An arginine stands on one strand of the binding site, offering a charged tip for pairing and a long stem for packing. It belongs to the target, a CueP family metal-binding protein from Corynebacterium, and the binder facing it is a nanobody of 126 residues. The structures and effects on binding described here are computed, so they are presumably reasonable guesses but are not measurements.

Target sequence: MKLRVASSVLLMATALFTSACSSTANGLAAFDGRSAEEIIEELDQTPVTERATTFRASIHADELILSDQSEQISIEMPADKFYVSVAPYTSQTHDCFYHSLTTCTGELSNAPITVTIISDSGDTIIDKSTTTFDNGFIGMWLPRNLHGTLTIEYEGLTATQPISTDSDAPTCITTTRLF

Starting nanobody: QVQLVESGGGLVQAGGSLRLSCAASGLTSGIYTLAWFRRAPGKEREFVAAIDDADGSKYYADSVKGRFTISRDHAKNTVSLQMNSLRPEDTAVYYCAADKSYGGPESYNPDEYAYWGQGTRVTVSA

Computed backbone of the complex, before any changes:
Amino acid sequence: MKLRVASSVLLMATALFTSACSSTANGLAAFDGRSAEEIIEELDQTPVTERATTFRASIHADELILSDQSEQISIEMPADKFYVSVAPYTSQTHDCFYHSLTTCTGELSNAPITVTIISDSGDTIIDKSTTTFDNGFIGMWLPRNLHGTLTIEYEGLTATQPISTDSDAPTCITTTRLF
Amino acid sequence: QVQLVESGGGLVQAGGSLRLSCAASGLTSGIYTLAWFRRAPGKEREFVAAIDDADGSKYYADSVKGRFTISRDHAKNTVSLQMNSLRPEDTAVYYCAADKSYGGPESYNPDEYAYWGQGTRVTVSA
Repeated sequence: MKLRVASSVLLMATALFTSACSSTANGLAAFDGRSAEEIIEELDQTPVTERATTFRASIHADELILSDQSEQISIEMPADKFYVSVAPYTSQTHDCFYHSLTTCTGELSNAPITVTIISDSGDTIIDKSTTTFDNGFIGMWLPRNLHGTLTIEYEGLTATQPISTDSDAPTCITTTRLF
Repeated sequence: QVQLVESGGGLVQAGGSLRLSCAASGLTSGIYTLAWFRRAPGKEREFVAAIDDADGSKYYADSVKGRFTISRDHAKNTVSLQMNSLRPEDTAVYYCAADKSYGGPESYNPDEYAYWGQGTRVTVSA
């Protein structure tokens, strides 16, 4: 019978224009709705020369913290697992406690390694051949509250050290010196 | 509520050592640069040392390299400055500062820091 469509043209133009302009990848809004696992997979494997310089991403035991100059957000980590990053080295390292997805850099980028983690109870948690990321780290999802031994082999050199994934454990391990 | 509180200042003889501490509350670990600045009487604040909390990078003014060491304790949420081989020209009020900044040389400018402590006085006698 009667249609009231004359007003919708005016409203549509305003809403679409503002929504389209504000939705481009601005600051931290691009991470909204994404899981910690998805963000970590993307950012930790980004080549060092391509990493973002406008925000920081810090791995904690229970949260992924994303921060720029004006805001900070927290994305919940999976309840059942712990993300830890290890940078094996032969000659140079740096201090690290919380892994930074945008700034941490290890000596041995794109390096073929073997990684073994054996729990204190004797279970094999990790036993694989892999390649370090371009940032020189290898990132691993481990069970929480694990206590064990990390062994890395690279070109005939070996490193062995304790590792744990308690709630106060570091997410960044830069003490793994190969001999 | 971000608060930075320095402690450990005092009087020390030249050649001596002193350790400053800064308690940082309300700052999320891993995303700030934490720094020490100092202001001698009649001078502007000058950079002393910084640590990028994201990757552990440490930066020092040339005048303190080899004598001063910045360190971070994540469990206590503190940053410390170990000052060795002190000289009378190290006499100043020492300030703890923090900012969400990418580490490196641009962190030398005090105007880039959003948060400041009240300062602790260090006097080095001849």

The arginine is Arg56. In the starting model it forms a salt bridge with the binder's Asp52, while binder residues Ala54 and Tyr102 lean against it. Each mutant is made from the running best, initially the starting design. Numbering is sequential along each chain and follows no antibody scheme.

## Mutant 1: G56D

Binder Gly56, in CDR2, grazes the target's Asp95. With G56D, the nanobody is likely a far poorer binder than the running best. No reliable pose emerges, and repulsion between the two carboxylates is a reasonable inference.

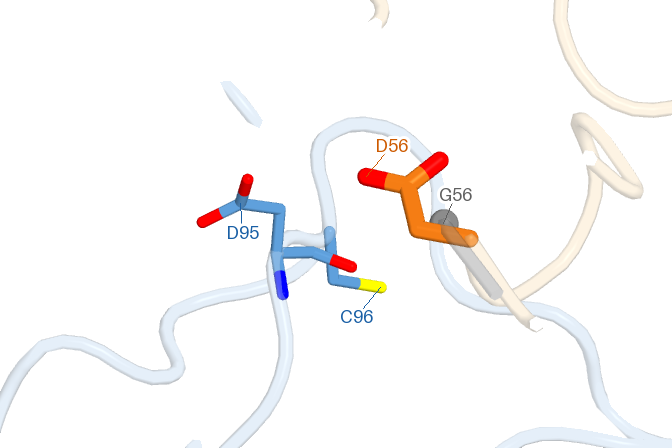
G56D beside target Asp95 and Cys96, with the old side chain gray, the new one orange and target residues blue. The close-ups each come from a single predicted structure, whose polar contacts are dashed; the text follows the consensus of the predictions, so the two can differ.

## Mutant 2: G30V

G30V adds a branched side chain in CDR1, where glycine brushes the target's Ser58 and Tyr98. Relative to the running best, predicted binding deteriorates sharply. The complex cannot be modelled with confidence. The loop may need glycine's small size or its backbone freedom.

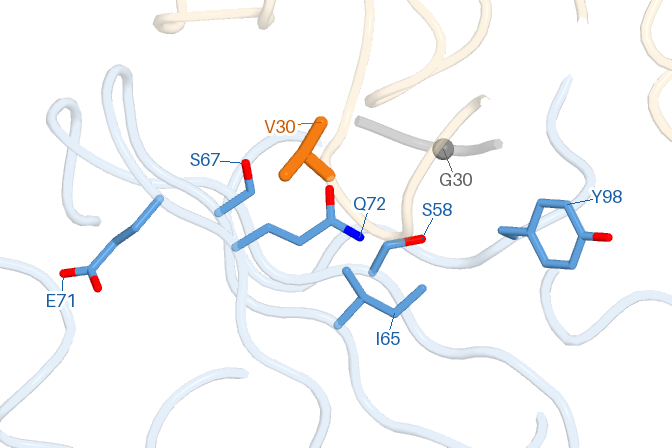
G30V laid onto the earlier design's pose, near target Ser58, Ile65 and Tyr98.

## Mutant 3: G56P

G56P puts a rigid ring in place of the glycine that skims target Asp95. The interface is plausibly as stable as before, and the replacement is not carried forward.

Proline rests against target His94, and the pose shifts. Binder Ser29 trades a hydrogen bond to target His60 for one to Glu63, and binder Ile31 gains packing with target Ser58 and a backbone hydrogen bond to Gln72. Binder Thr28 lets go of target Ile65 and Gln72. Gains and losses appear to cancel.

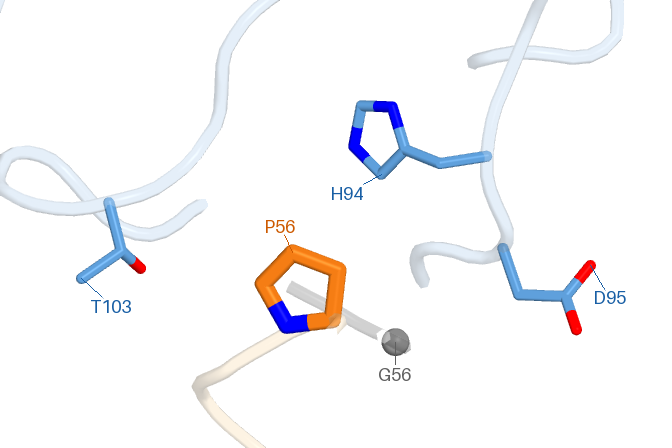
G56P with target His94, Asp95 and Thr103.

## Mutant 4: I31F

Ile31 of CDR1 nestles against the target's Ile65, Ser67 and Gln72. Engineered into the running best, I31F is predicted to loosen binding greatly. No dependable pose results, perhaps because an aromatic ring is too bulky for this patch of strands.

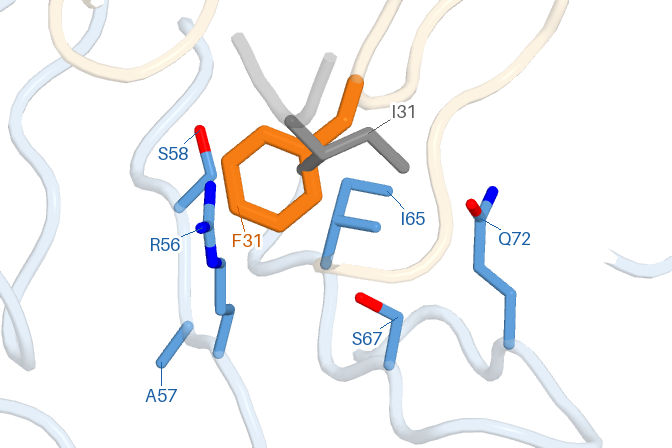
I31F among target Ser58, Ile65, Ser67 and Gln72.

## Mutant 5: G30T

G30T gives a polar side chain to the glycine lying lightly against target Ser58 and Tyr98. The prediction flags a large possible loss of affinity. The binder's placement is uncertain. Threonine is shaped like valine, so their shared outcome suggests that shape matters more here than polarity.

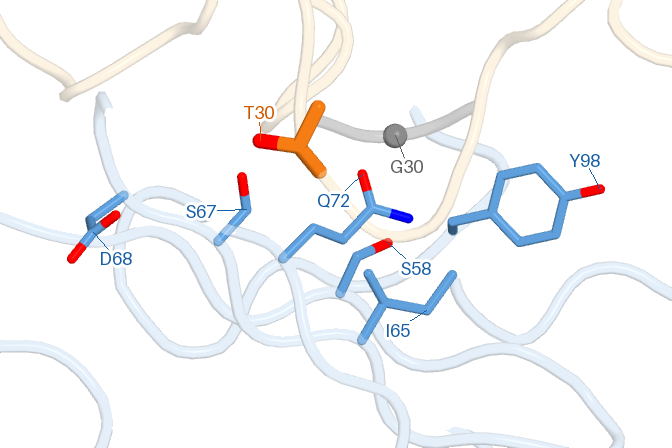
G30T laid onto the earlier design's pose, near target Ser58, Gln72 and Tyr98.

## Mutant 6: G56Y

G56Y brings a phenol ring to where glycine just reaches target Asp95. The mutant is likely a poorer binder than the running best, though less severely so than G56D. Its pose is unresolved. Since proline is tolerated, the trouble may be tyrosine's bulk more than the loss of glycine.

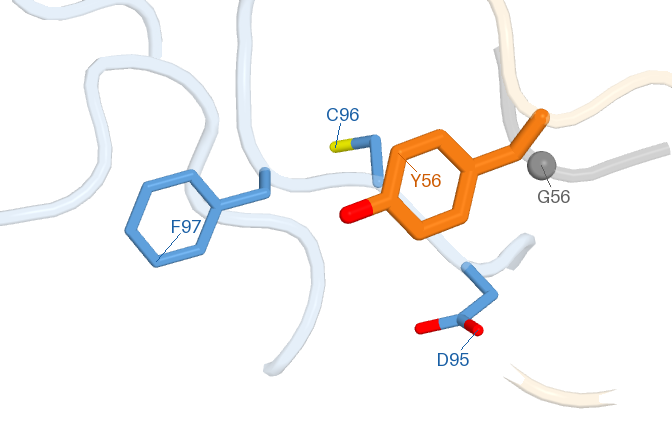
G56Y with target Asp95, Cys96 and Phe97.

## Mutant 7: Y102K

Y102K replaces the CDR3 tyrosine that lies against target Arg56. Computed binding deteriorates steeply relative to the running best. There is no trustworthy pose, but lysine presumably forfeits the ring's packing and sets one positive charge near another.

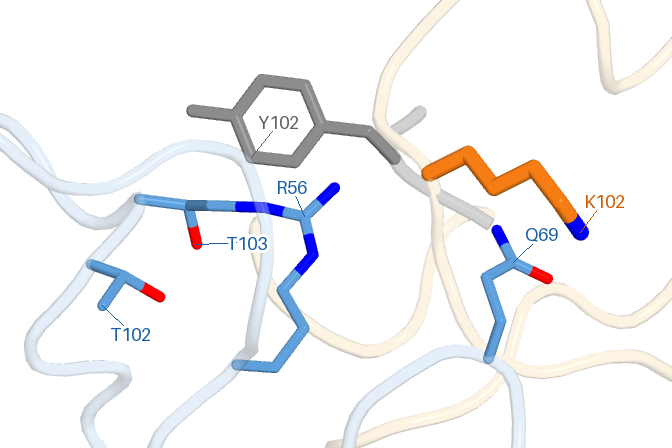
Y102K with target Arg56, Gln69 and Thr103.

## Mutant 8: A54F

Ala54 of CDR2 also sits against target Arg56. After A54F, the interface is plausibly much less stable. The model settles on no convincing arrangement, possibly because a phenyl ring crowds a space that suits a methyl group.

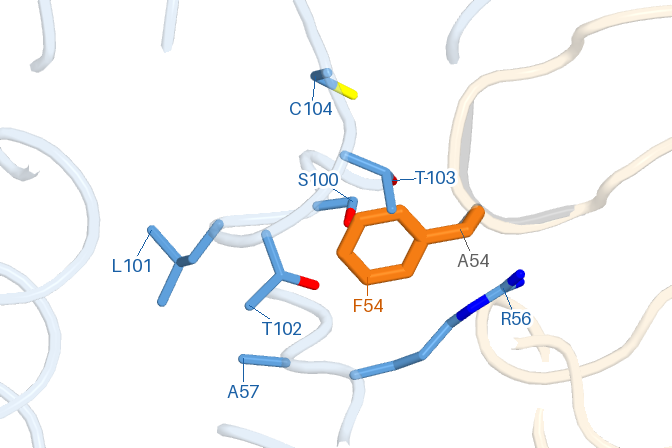
A54F laid onto the earlier design's pose, near target Arg56, Ser100 and Thr103.

## Mutant 9: A54D

A54D exchanges that same alanine beside target Arg56 for a short acid. The replacement is predicted to tighten binding, and this mutant becomes the running best.

Asp54 keeps the packing, adds a salt bridge to Arg56 and forms a hydrogen bond with target Ser100. These complementary contacts probably outweigh a lost backbone hydrogen bond between binder Lys100 and target Gln69.

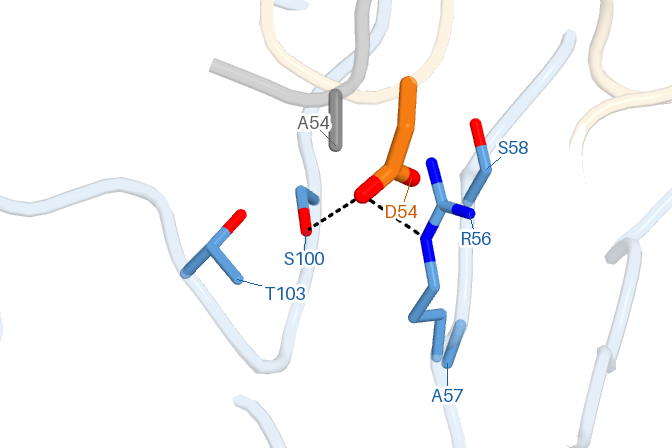
A54D with target Arg56, Ser58 and Ser100.

## Mutant 10: G103M

Gly103 of CDR3 makes only glancing contact with target Arg56 and Gln69. G103M registers as a possible gain in predicted affinity and joins A54D in the running best.

Methionine lies across the target's Thr54, Phe55, Arg56, Asp68 and Gln69. Its flexible, nonpolar chain seems to cover surface that glycine leaves open, since even polar residues offer carbon atoms to pack against.

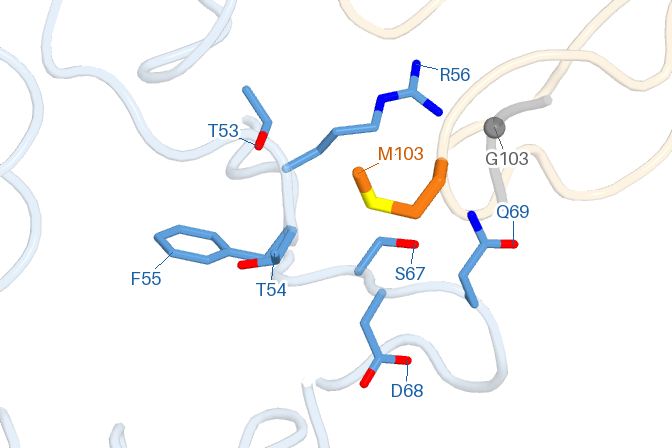
G103M with target Thr54, Phe55, Arg56, Asp68 and Gln69.

## Mutant 11: G30L

Binder Gly30 now lies at the fringe of target His60, Ile65 and Gln72. G30L likely makes a much poorer binder than the running best. Leucine does pack against Gln72, so the contacts alone do not explain the loss. As with valine and threonine, a side chain here may distort CDR1.

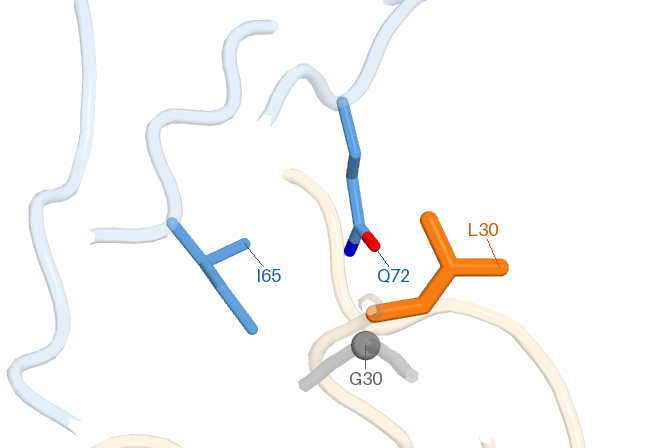
G30L with target Ile65 and Gln72.

## Mutant 12: Y102F

Y102F removes the hydroxyl from binder Tyr102, which now rests along target Gln69, Ser70, Glu71 and Gln72 and makes backbone hydrogen bonds to Arg56 and Ser67. Predicted binding persists essentially unchanged, and the running best keeps tyrosine. Phenylalanine preserves all these contacts, suggesting that the ring and backbone do the work.

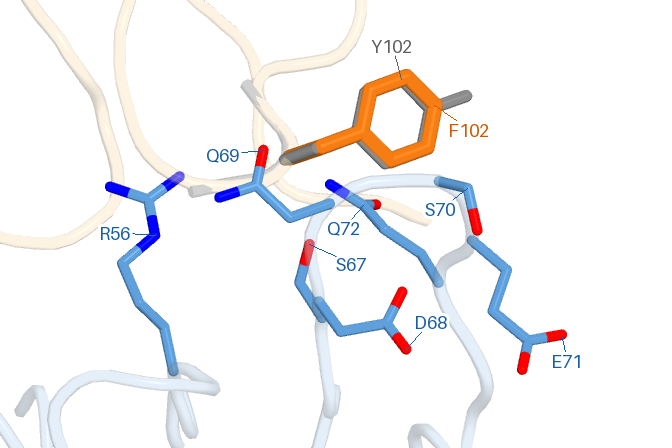
Y102F with target Arg56 and the stretch from Ser67 to Gln72.

## Mutant 13: I31L

I31L moves the branch point of a side chain now touching target Ser58 and Ile65, in a residue that also makes a backbone hydrogen bond to Gln72. The modelled interface is plausibly far less stable. No pose is well defined. Leucine matches isoleucine in size, so this result and I31F together point to a requirement for shape.

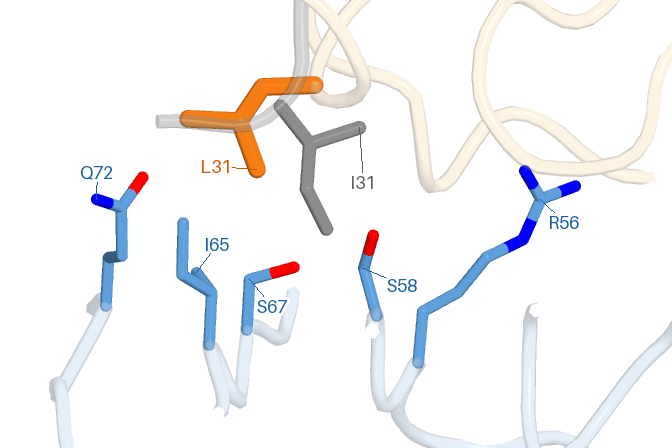
I31L with target Ser58, Ile65 and Gln72.

## Mutant 14: D53N

D53N neutralizes a CDR2 aspartate that scarcely meets target Tyr98. Built into the running best, it is expected to tighten binding, and it is carried forward.

Asn53 itself only brushes target Phe97 and Tyr98, but other contacts rearrange. Binder Asp54 gives up its salt bridge to target Arg56 and its bond to Ser100, gaining a hydrogen bond to His60 and a backbone-to-backbone bond with Phe97. Binder Ile31 gains packing against target Gln72, while binder Asp55 loses its packing against target Thr103. Removing one charge from four consecutive aspartates may let the loop settle more comfortably.

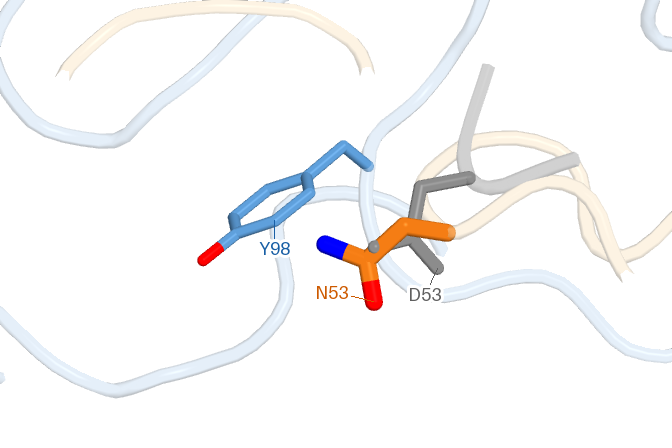
D53N beside target Tyr98.

## Mutant 15: D54A

D54A restores alanine where the binder's aspartate now hydrogen-bonds to target Ser58 and His60, pairs its backbone with those of Phe97 and Tyr98, and leans on Tyr98. The computation flags a large possible loss of affinity, so Asp54 stays.

Alanine returns to target Arg56 and makes a backbone hydrogen bond to Ser58. Binder His74 gains packing against target Tyr98, and binder Tyr102 a backbone bond to Arg56, but binder Asp55 loses the salt bridge it now has with that arginine. The new contacts apparently cannot replace the aspartate's polar network.

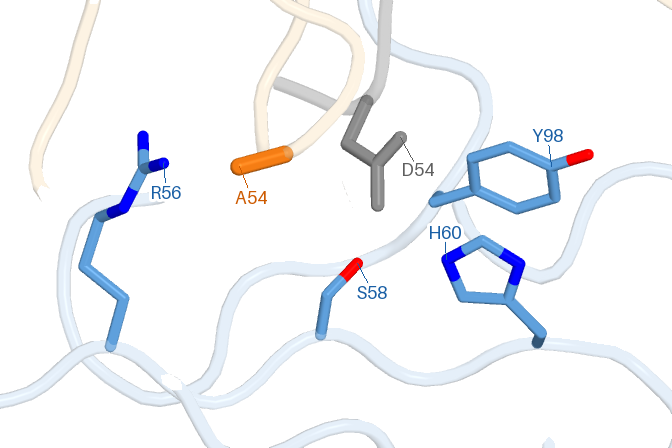
D54A with target Arg56, Ser58, His60 and Tyr98.

## The resulting design

The overall best carries D53N, A54D and G103M, and is predicted to bind far better than the start, with a confidently modelled interface.

Final nanobody: QVQLVESGGGLVQAGGSLRLSCAASGLTSGIYTLAWFRRAPGKEREFVAAIDNDDGSKYYADSVKGRFTISRDHAKNTVSLQMNSLRPEDTAVYYCAADKSYMGPESYNPDEYAYWGQGTRVTVSA

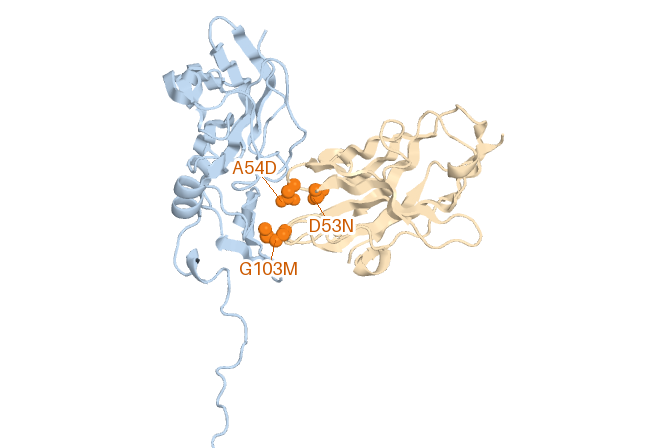
The whole final complex, with the target pale blue, the binder pale orange and the side chains that differ from the start as orange spheres.

## What the target wants

The predictions favor surrounding target Arg56 with both charge and packing. Binder Asp52 and Asp55 supply salt bridges and Ser101 a hydrogen bond, while Ile31 and Met103 lie against it. Elsewhere, binder Ser29, Lys58 and His74 engage target Glu63, Asp95 and Phe97 respectively, though no mutant tests them.

Among the binder positions varied, the models prefer isoleucine at 31, neutral asparagine over aspartate at 53, a hydrogen-bonding aspartate at 54 and methionine's reach at 103. Position 102 appears to need an aromatic ring, with or without its hydroxyl. Position 30 is best left as glycine, and 56 accepts glycine or proline. The predictions disfavor branched side chains at 30, leucine or phenylalanine at 31, alanine or phenylalanine at 54, aspartate or tyrosine at 56, and lysine at 102.